# Nanobody substitutions at the interface with Cmr5

The target is the bacterial CRISPR-associated protein Cmr5.

Target sequence: MKKRIENYIEKAIKLIEEDLSNKKIESLSSAFNGYISSFGAALIQSDLKIAVALFENKKSSKKADSTYLMNLILRLIDENAEEDMLLKYIINSDENEKALKNKIKDAAIAVKLAIRTFDLKDE

Starting nanobody, numbered sequentially along the chain: QVQLQESGGGSVQAGGSLTLSCAASGYIDGFKIMGWFRQAPGKENEGVAAIIVSDGSTTYADSVKGRFTISRDNAKDTVYLRMNSLKPEDTAIYYCASFIYSYRTGDLDDYWGQGTQVTVSS

The predicted pose of the binder on its target:
């Protein structure tokens, strides 16, 4: 397994535990598995900014908060980020877009794996 | 502030075609993505097609690739969705959306139209 992904898994587990403890989220929705898998597919098939915009939109508020998943990815790729949204971070970044896309893909893989270590709630 | 107005929805038989339009009013100098989303009854909002305004890059949901085309008229600040070979499963309310990062303020906001119904009968 790629070393960056291993590091992101460890960090993602810790962040999710903290977010649950601090009530940033009440629970991990079972829909999160579907959302993170769909995001991974969108990254392969789409421009990076479009893929993220699809998952940070305000119109889809129904089940899981896919905006939380994008925020989690942001915290994995840059713990010191000033931005509160992944799309905003990408737009402001001086990093090569291919390199940034690869980090975000690795973070999405790590989130998918980290979620499996938690009890998921149907809601 | 930006306002979006969809038009072109309606009823059509399977295999038919429709073209949706989305006119934007108001202006924000910024990085812009414009796109189409849809929501069928009892289902989640899903992205259909999107375009990056500055470079014309497009993306499509797998379910509509080869059938739908997004385009933009730069002169009129209008986005189109040409929908061909329509299927009953394309029945939904279609929303235009614009994601804008303002170069002046640094704000990132999304703007949504009211939606237009598309109904495809077999």
């Amino acid at each position: 397994m790629k070393k960056r992904i291993e590091n992101y898994i460890e960090k993602a587990i810790k962040l999710i535990e903290e977010d649950l403890s601090n009530k940033k989220i009440e629970s991990l929705s079972s829909a999160f598995n579907g959302y993170i898998s769909s995001f991974g597919a969108a990254l392969i098939q789409s421009d990076l900014k479009i893929a993220v915009a699809l998952f940070e939109n305000k119109k889809s508020s129904k089940k899981a908060d896919s905006t939380y998943l994008m925020n989690l990815i942001l915290r994995l790729i840059d713990e010191n980020a000033e931005e509160d949204m992944l799309l905003k971070y990408i737009i402001n970044s001086d990093e090569n877009e291919k390199a940034l896309k690869n980090k975000i893909k690795d973070a999405a893989i790590a989130v998918k794996l980290a979620i499996r270590t938690f009890d998921l709630k149907d809601e | 502030q930006v306002q979006l107005q969809e038009s072109g929805g309606g009823s059509v038989q399977a295999g038919g075609s429709l073209t949706l339009s989305c006119a934007a009013s108001g202006y924000i100098d910024g990085f812009k993505i414009m796109g189409w989303f849809r929501q069928a009854p009892g289902k989640e909002n899903e992205g259909v097609a999107a375009i990056i305004v500055s470079d014309g890059s497009t993306t499509y949901a797998d379910s509509v690739k080869g059938r739908f085309t997004i385009s933009r008229d730069n002169a009129k600040d209008t986005v189109y969705l040409r929908m061909n070979s329509l299927k009953p499963e394309d029945t939904a309310i279609y929303y235009c959306a614009s994601f804008i990062y303002s170069y002046r303020t640094g704000d990132l906001d999304d703007y949504w139209g009211q939606g237009t119904q598309v109904t495809v009968s077999s």

All structures and binding outcomes described here are computed predictions, not measurements.

## S57→N and D110→E

When S57→N and D110→E are introduced into the starting nanobody, predicted binding improves. In CDR2, the new asparagine grazes target D47 and I50, where serine grazes only I50. In CDR3, E110 keeps the packing and backbone hydrogen bond with target K58 and also reaches target N57, while binder D109 loses its salt bridge to K58. The longer glutamate may help, but neither substitution is tested alone. Both are carried forward.

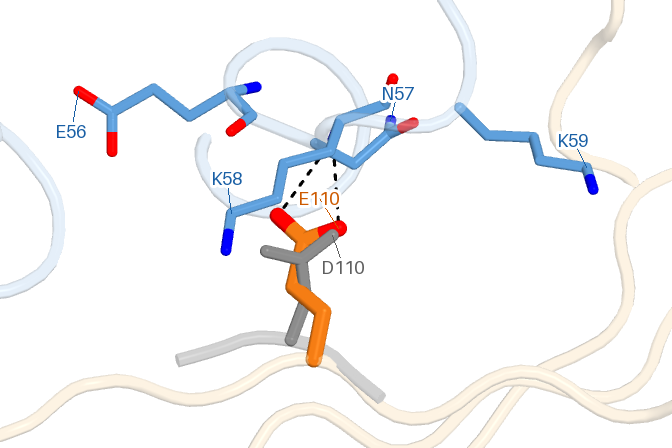
D110→E beside target N57, K58 and K59, with the old side chain gray, the new one orange and target residues blue. These views use one predicted model apiece and draw its polar contacts as dashes; a bond that most other predictions lack is treated as absent in the text.

## I52→F

Predicted affinity with I52→F declines sharply from the best design so far. The CDR2 isoleucine rests against target D47 and I50, whereas the phenylalanine variant cannot be placed reliably. A rigid aromatic ring may be too bulky here, and it offers the aspartate no complementary charge. The binder keeps I52.

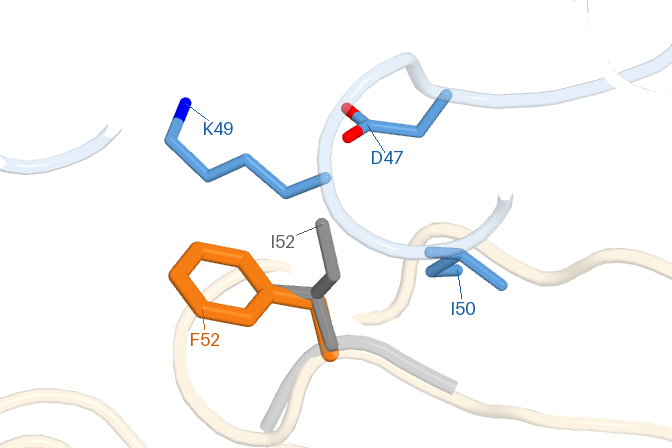
I52→F laid onto the earlier design's pose, near target D47, K49 and I50.

## T59→S and E110→A

The pair T59→S and E110→A is predicted to be detrimental relative to the best design so far. In CDR2, serine preserves threonine's packing against target S46 and I50, but its hydrogen bond moves from S46 to the backbone of target D47. A110 gives up glutamate's contacts with target N57 and K58, and binder E44 loses its hydrogen bond to target Y35. These losses plausibly contribute, and neither substitution is kept.

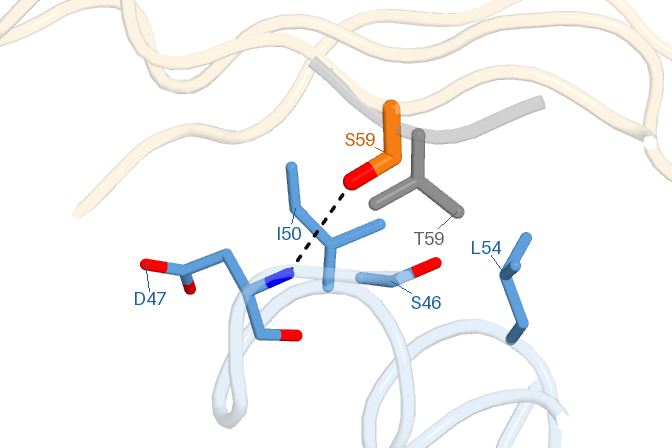
T59→S with target S46, D47, I50 and L54.

## F31→Y and N57→V

For the variant with F31→Y and N57→V, the computed verdict is unfavorable. F31 in CDR1 lies against target K49 and I91, but tyrosine retains only K49, perhaps because its hydroxyl suits that nonpolar contact poorly. Valine brushes target D47 and I50 much as asparagine does, and the bond from binder E44 to target Y35 disappears. Both substitutions are dropped.

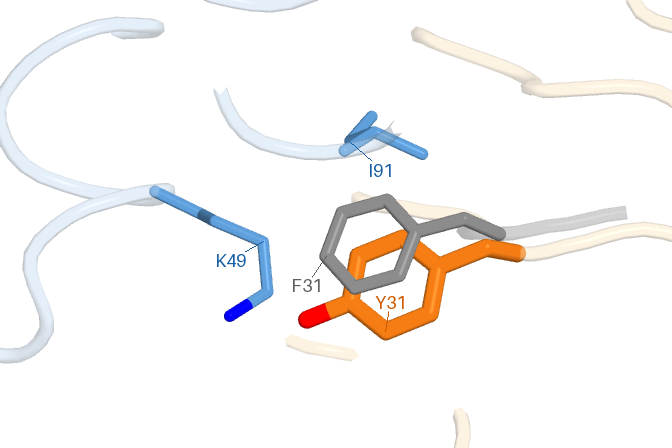
F31→Y with target K49 and I91.

## T59→L and G106→P

With T59→L and G106→P, modelled binding comes out far weaker than for the best design so far. Leucine spreads across target Q45, S46, I50, A51 and L54 but lacks threonine's hydrogen bond to S46. In CDR3, proline loses glycine's light contact with target K88. New interactions elsewhere, including a salt bridge from binder D107 to K88, do not compensate. The missing hydroxyl or a constrained loop could be responsible, and the pair is discarded.

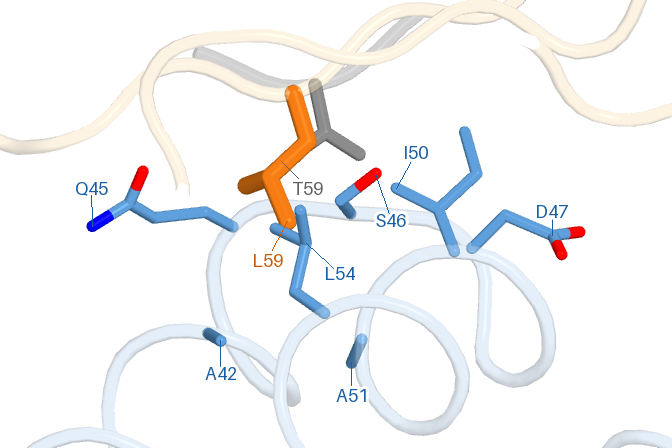
T59→L among target Q45, S46, I50, A51 and L54.

## I52→F and Y101→R

For I52→F with Y101→R, the predicted outcome is a large loss of affinity. Before the change, binder I52 contacts target D47 and I50, while Y101 in CDR3 packs against target K88 and I91 and hydrogen-bonds to N92. The variant has no dependable pose and is rejected. Because I52→F alone is already very damaging, the arginine's effect cannot be judged.

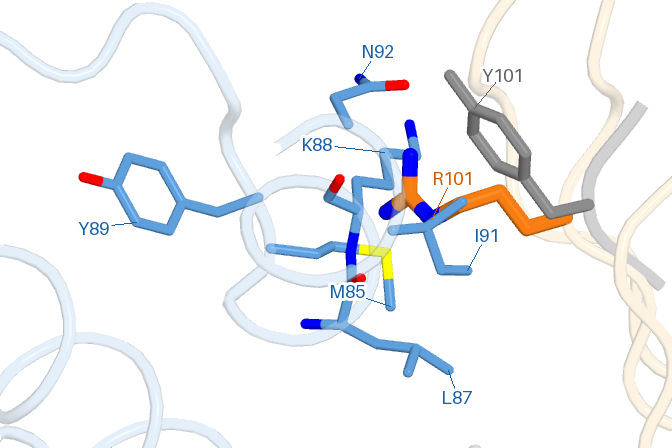
Y101→R laid onto the earlier design's pose, near target K88, I91 and N92.

## I52→R

When I52→R is introduced into the best design so far, predicted binding improves. Arginine keeps the packing against target I50 and turns simple contact with target D47 into a salt bridge, the likely source of the gain. Other contacts shift: binder I33 reaches target A53, binder Y101 leaves target K88, and binder E44 moves from target Y35 to the like-charged D65. R52 is carried forward.

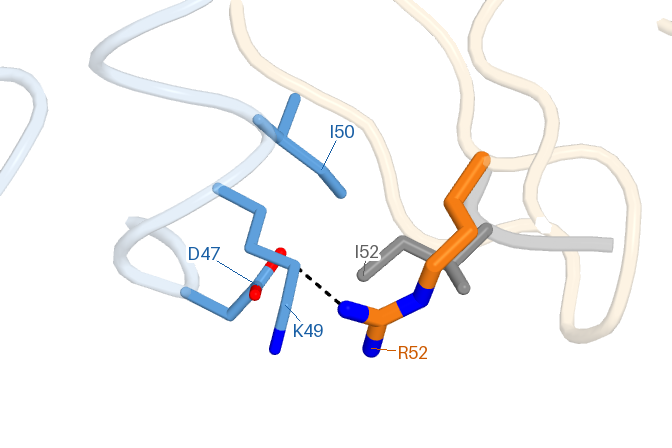
I52→R with target D47, K49 and I50.

## T58→Q and Y101→L

Computed affinity with T58→Q and Y101→L falls far below that of the best design so far. Binder position 58 stays peripheral, with threonine grazing target S46 and I50 and glutamine only I50. L101 keeps contact with target I91 and adds K88, but cannot reproduce tyrosine's hydrogen bond to target N92. Nonpolar packing alone may be insufficient here, although the glutamine could share the blame. Neither is retained.

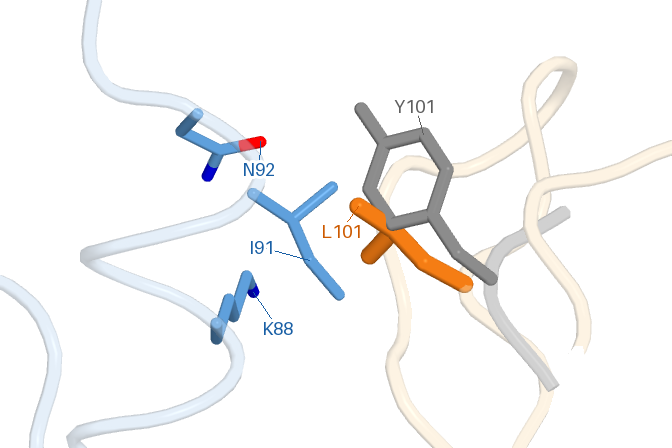
Y101→L with target K88, I91 and N92.

## T58→D

T58→D is expected to be neutral for binding relative to the best design so far. Aspartate, like threonine, makes only glancing contact with target S46 and I50, so this CDR2 position probably contributes little and can accommodate the charge. The binder keeps T58.

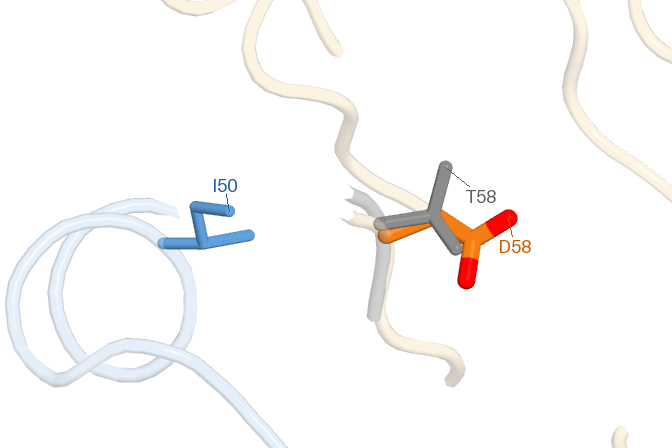
T58→D beside target I50.

## L108→W

The computed verdict on the L108→W variant is strongly detrimental. Leucine in CDR3 nestles against target L87 and K88, whereas tryptophan leaves the complex without a trustworthy pose. Both side chains are hydrophobic, which suggests that the indole's size or shape is the difficulty. L108 stays.

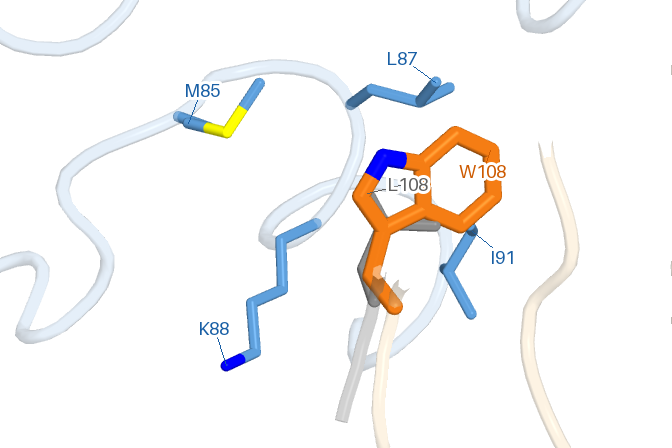
L108→W near target M85, L87, K88 and I91.

## I33→V

With I33→V, predicted binding comes out much weaker than for the best design so far. The CDR1 isoleucine contacts target K49, I50 and A53. Valine is only one carbon smaller, so a close fit may matter, but the variant's placement is too uncertain for contacts to explain so large an effect. I33 is retained.

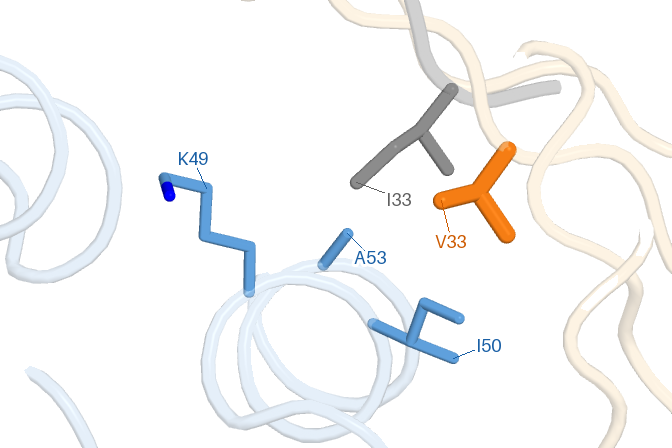
I33→V near target K49, I50 and A53.

## T59→Y and L108→E

For T59→Y with L108→E, the prediction is a large loss of affinity. Binder T59 hydrogen-bonds to target S46 and lies against I50 and L54, while binder L108 meets target L87 and K88. No reliable arrangement emerges for their replacements. Tyrosine may crowd the first site, and glutamate may bring charge onto a largely nonpolar contact at the second. Neither is adopted.

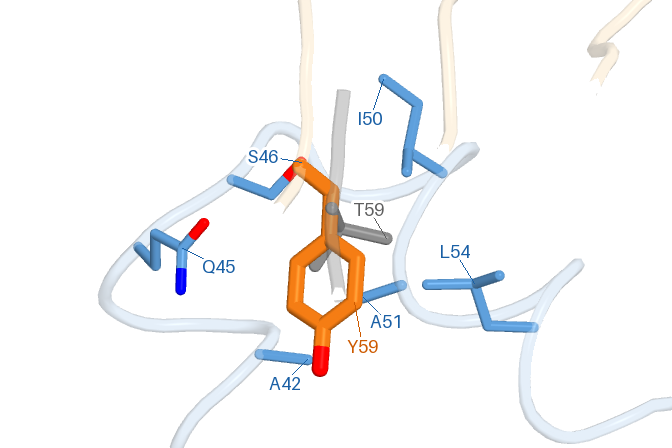
T59→Y near target Q45, S46, I50 and L54.

## R52→V and N57→S

When R52→V and N57→S enter the best design so far, predicted binding is greatly weakened. Valine still touches target I50 but forfeits the salt bridge to target D47. The restored serine packs against D47 without supplying a charge, and binder I33 loses target A53. The result fits a preference for a cation at binder position 52, and both substitutions are discarded.

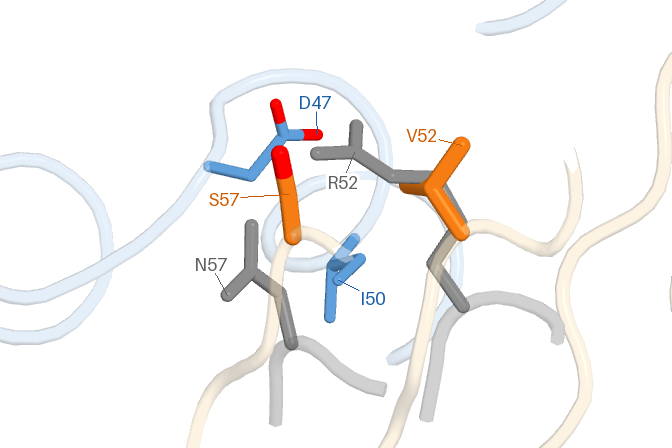
R52→V and N57→S with target D47 and I50.

## I33→W and A50→F

Modelled affinity with I33→W and A50→F drops steeply from the best design so far. Binder I33 sits against target K49, I50 and A53, and A50 in CDR2 lightly touches target I50 and L54. Two large rings facing the same helix may overfill the space, though the variant yields no credible pose to confirm this. The pair is not kept.

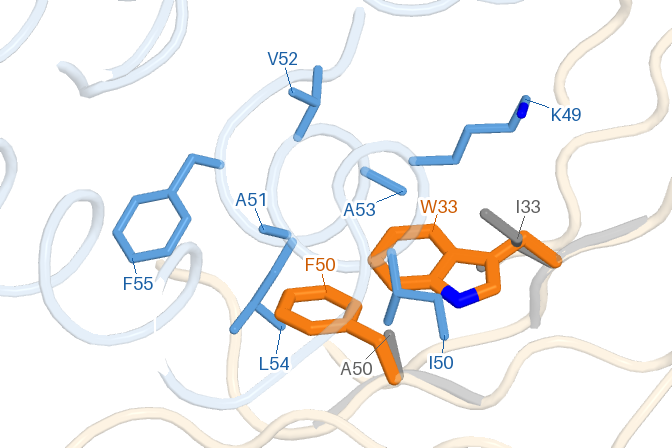
I33→W and A50→F laid onto the earlier design's pose, near target K49, I50, A53 and L54.

## R52→K and F99→P

The pair R52→K and F99→P is predicted to be beneficial relative to the best design so far. Lysine preserves the salt bridge to target D47 while giving up target I50. In CDR3, proline keeps phenylalanine's contact with target L87 but not target N57. Binder A50 now packs against I50, and framework F37 shifts from target L54 to N57, so these residues may compensate. The contacts do not reveal which substitution helps, and both are carried forward.

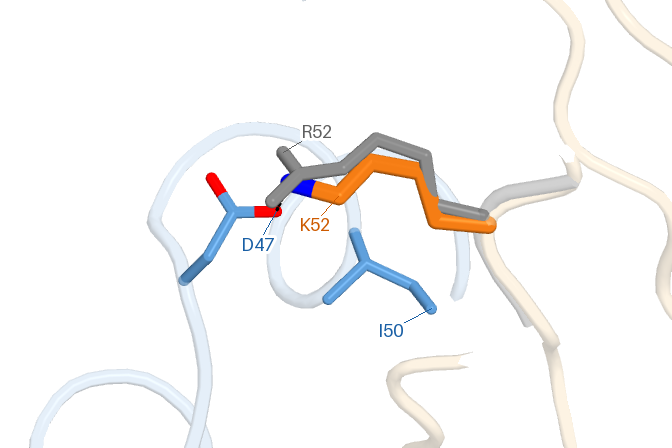
R52→K with target D47 and I50.

## Y101→H and L108→V

For the variant with Y101→H and L108→V, the computed verdict is strongly unfavorable. Histidine maintains neither of tyrosine's contacts with target I91 and N92. Valine only skims target K88 and I91, where leucine packs against M85, L87 and K88. Binder F31 also loses target K49 and I91, suggesting that the smaller side chains loosen this whole region. Neither is retained.

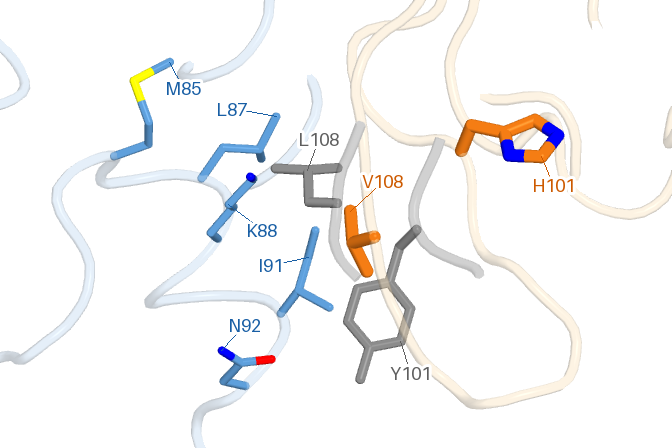
Y101→H and L108→V with target M85, L87, K88, I91 and N92.

## Y101→E and L108→D

With Y101→E and L108→D, predicted binding comes out far weaker than for the best design so far. E101 loses target I91 and N92 and finds no stable partner. D108 leaves target M85, L87 and K88 for a salt bridge with target K58, and binder F31 again disengages. The new charge pair apparently cannot replace the lost nonpolar packing, and the variant is rejected.

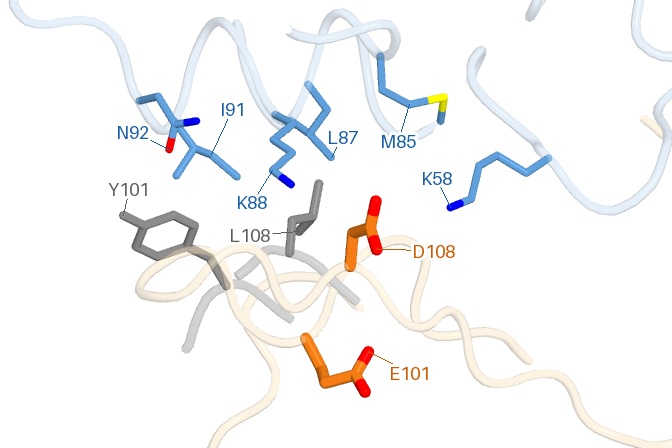
Y101→E and L108→D with target K58, M85, L87, K88, I91 and N92.

## K52→I and Y101→I

For K52→I with Y101→I, the predicted outcome is a large loss of affinity. Isoleucine can form neither lysine's salt bridge to target D47 nor tyrosine's hydrogen bond to target N92. Removing both polar anchors is a plausible cause, although the variant cannot be positioned with confidence. K52 and Y101 remain.

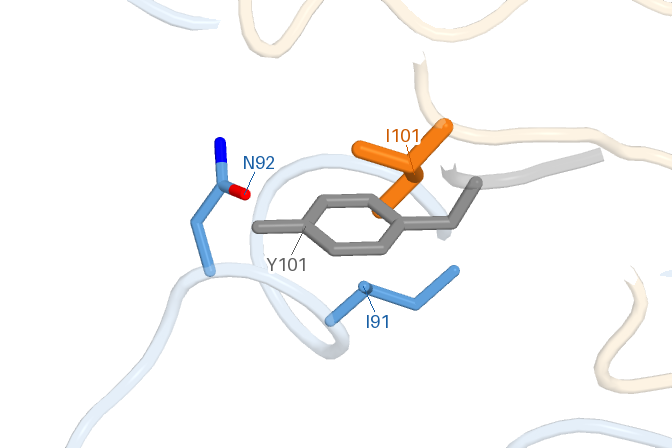
Y101→I near target I91 and N92.

## The resulting design

The best design overall carries I52→K, S57→N, F99→P and D110→E. Its predicted binding is far better than that of the starting nanobody, and its modelled interface is moderately confident.

Final sequence: QVQLQESGGGSVQAGGSLTLSCAASGYIDGFKIMGWFRQAPGKENEGVAAIKVSDGNTTYADSVKGRFTISRDNAKDTVYLRMNSLKPEDTAIYYCASPIYSYRTGDLDEYWGQGTQVTVSS

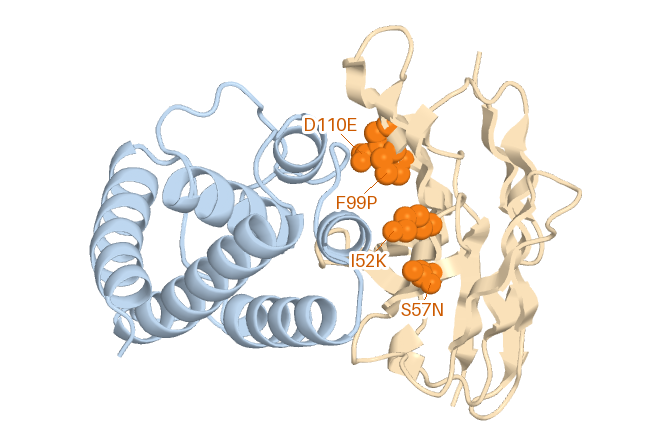
The whole final complex, with Cmr5 pale blue, the nanobody pale orange and side chains that differ from the start as orange spheres.

## What the predictions favor against Cmr5

The predictions favor a positive side chain at binder position 52, opposite target D47. Arginine helps in isolation and lysine keeps the same salt bridge, whereas phenylalanine fares poorly. Along the adjoining target helix, from K49 to L54, they favor isoleucine at binder position 33, where even valine is costly. Paired substitutions suggest also keeping binder F31, a small A50, and T59 with its hydrogen bond to target S46.

In CDR3, the favored residues are Y101 and L108, which cover the target surface from M85 to N92 with nonpolar packing and a hydrogen bond. Every variant that replaces either fares much worse, although only L108→W is tested alone. Binder E110, which reaches target N57 and K58, appears in an improved pair, as do binder N57 and P99, so their individual contributions remain uncertain. Peripheral binder position 58 tolerates aspartate.

The results argue against extra bulk at binder positions 33, 50, 59 and 108, and against smaller or acidic residues at 101 and 108. Across these variants, matching size and polarity to each site appears to matter more for predicted binding than simply adding contacts.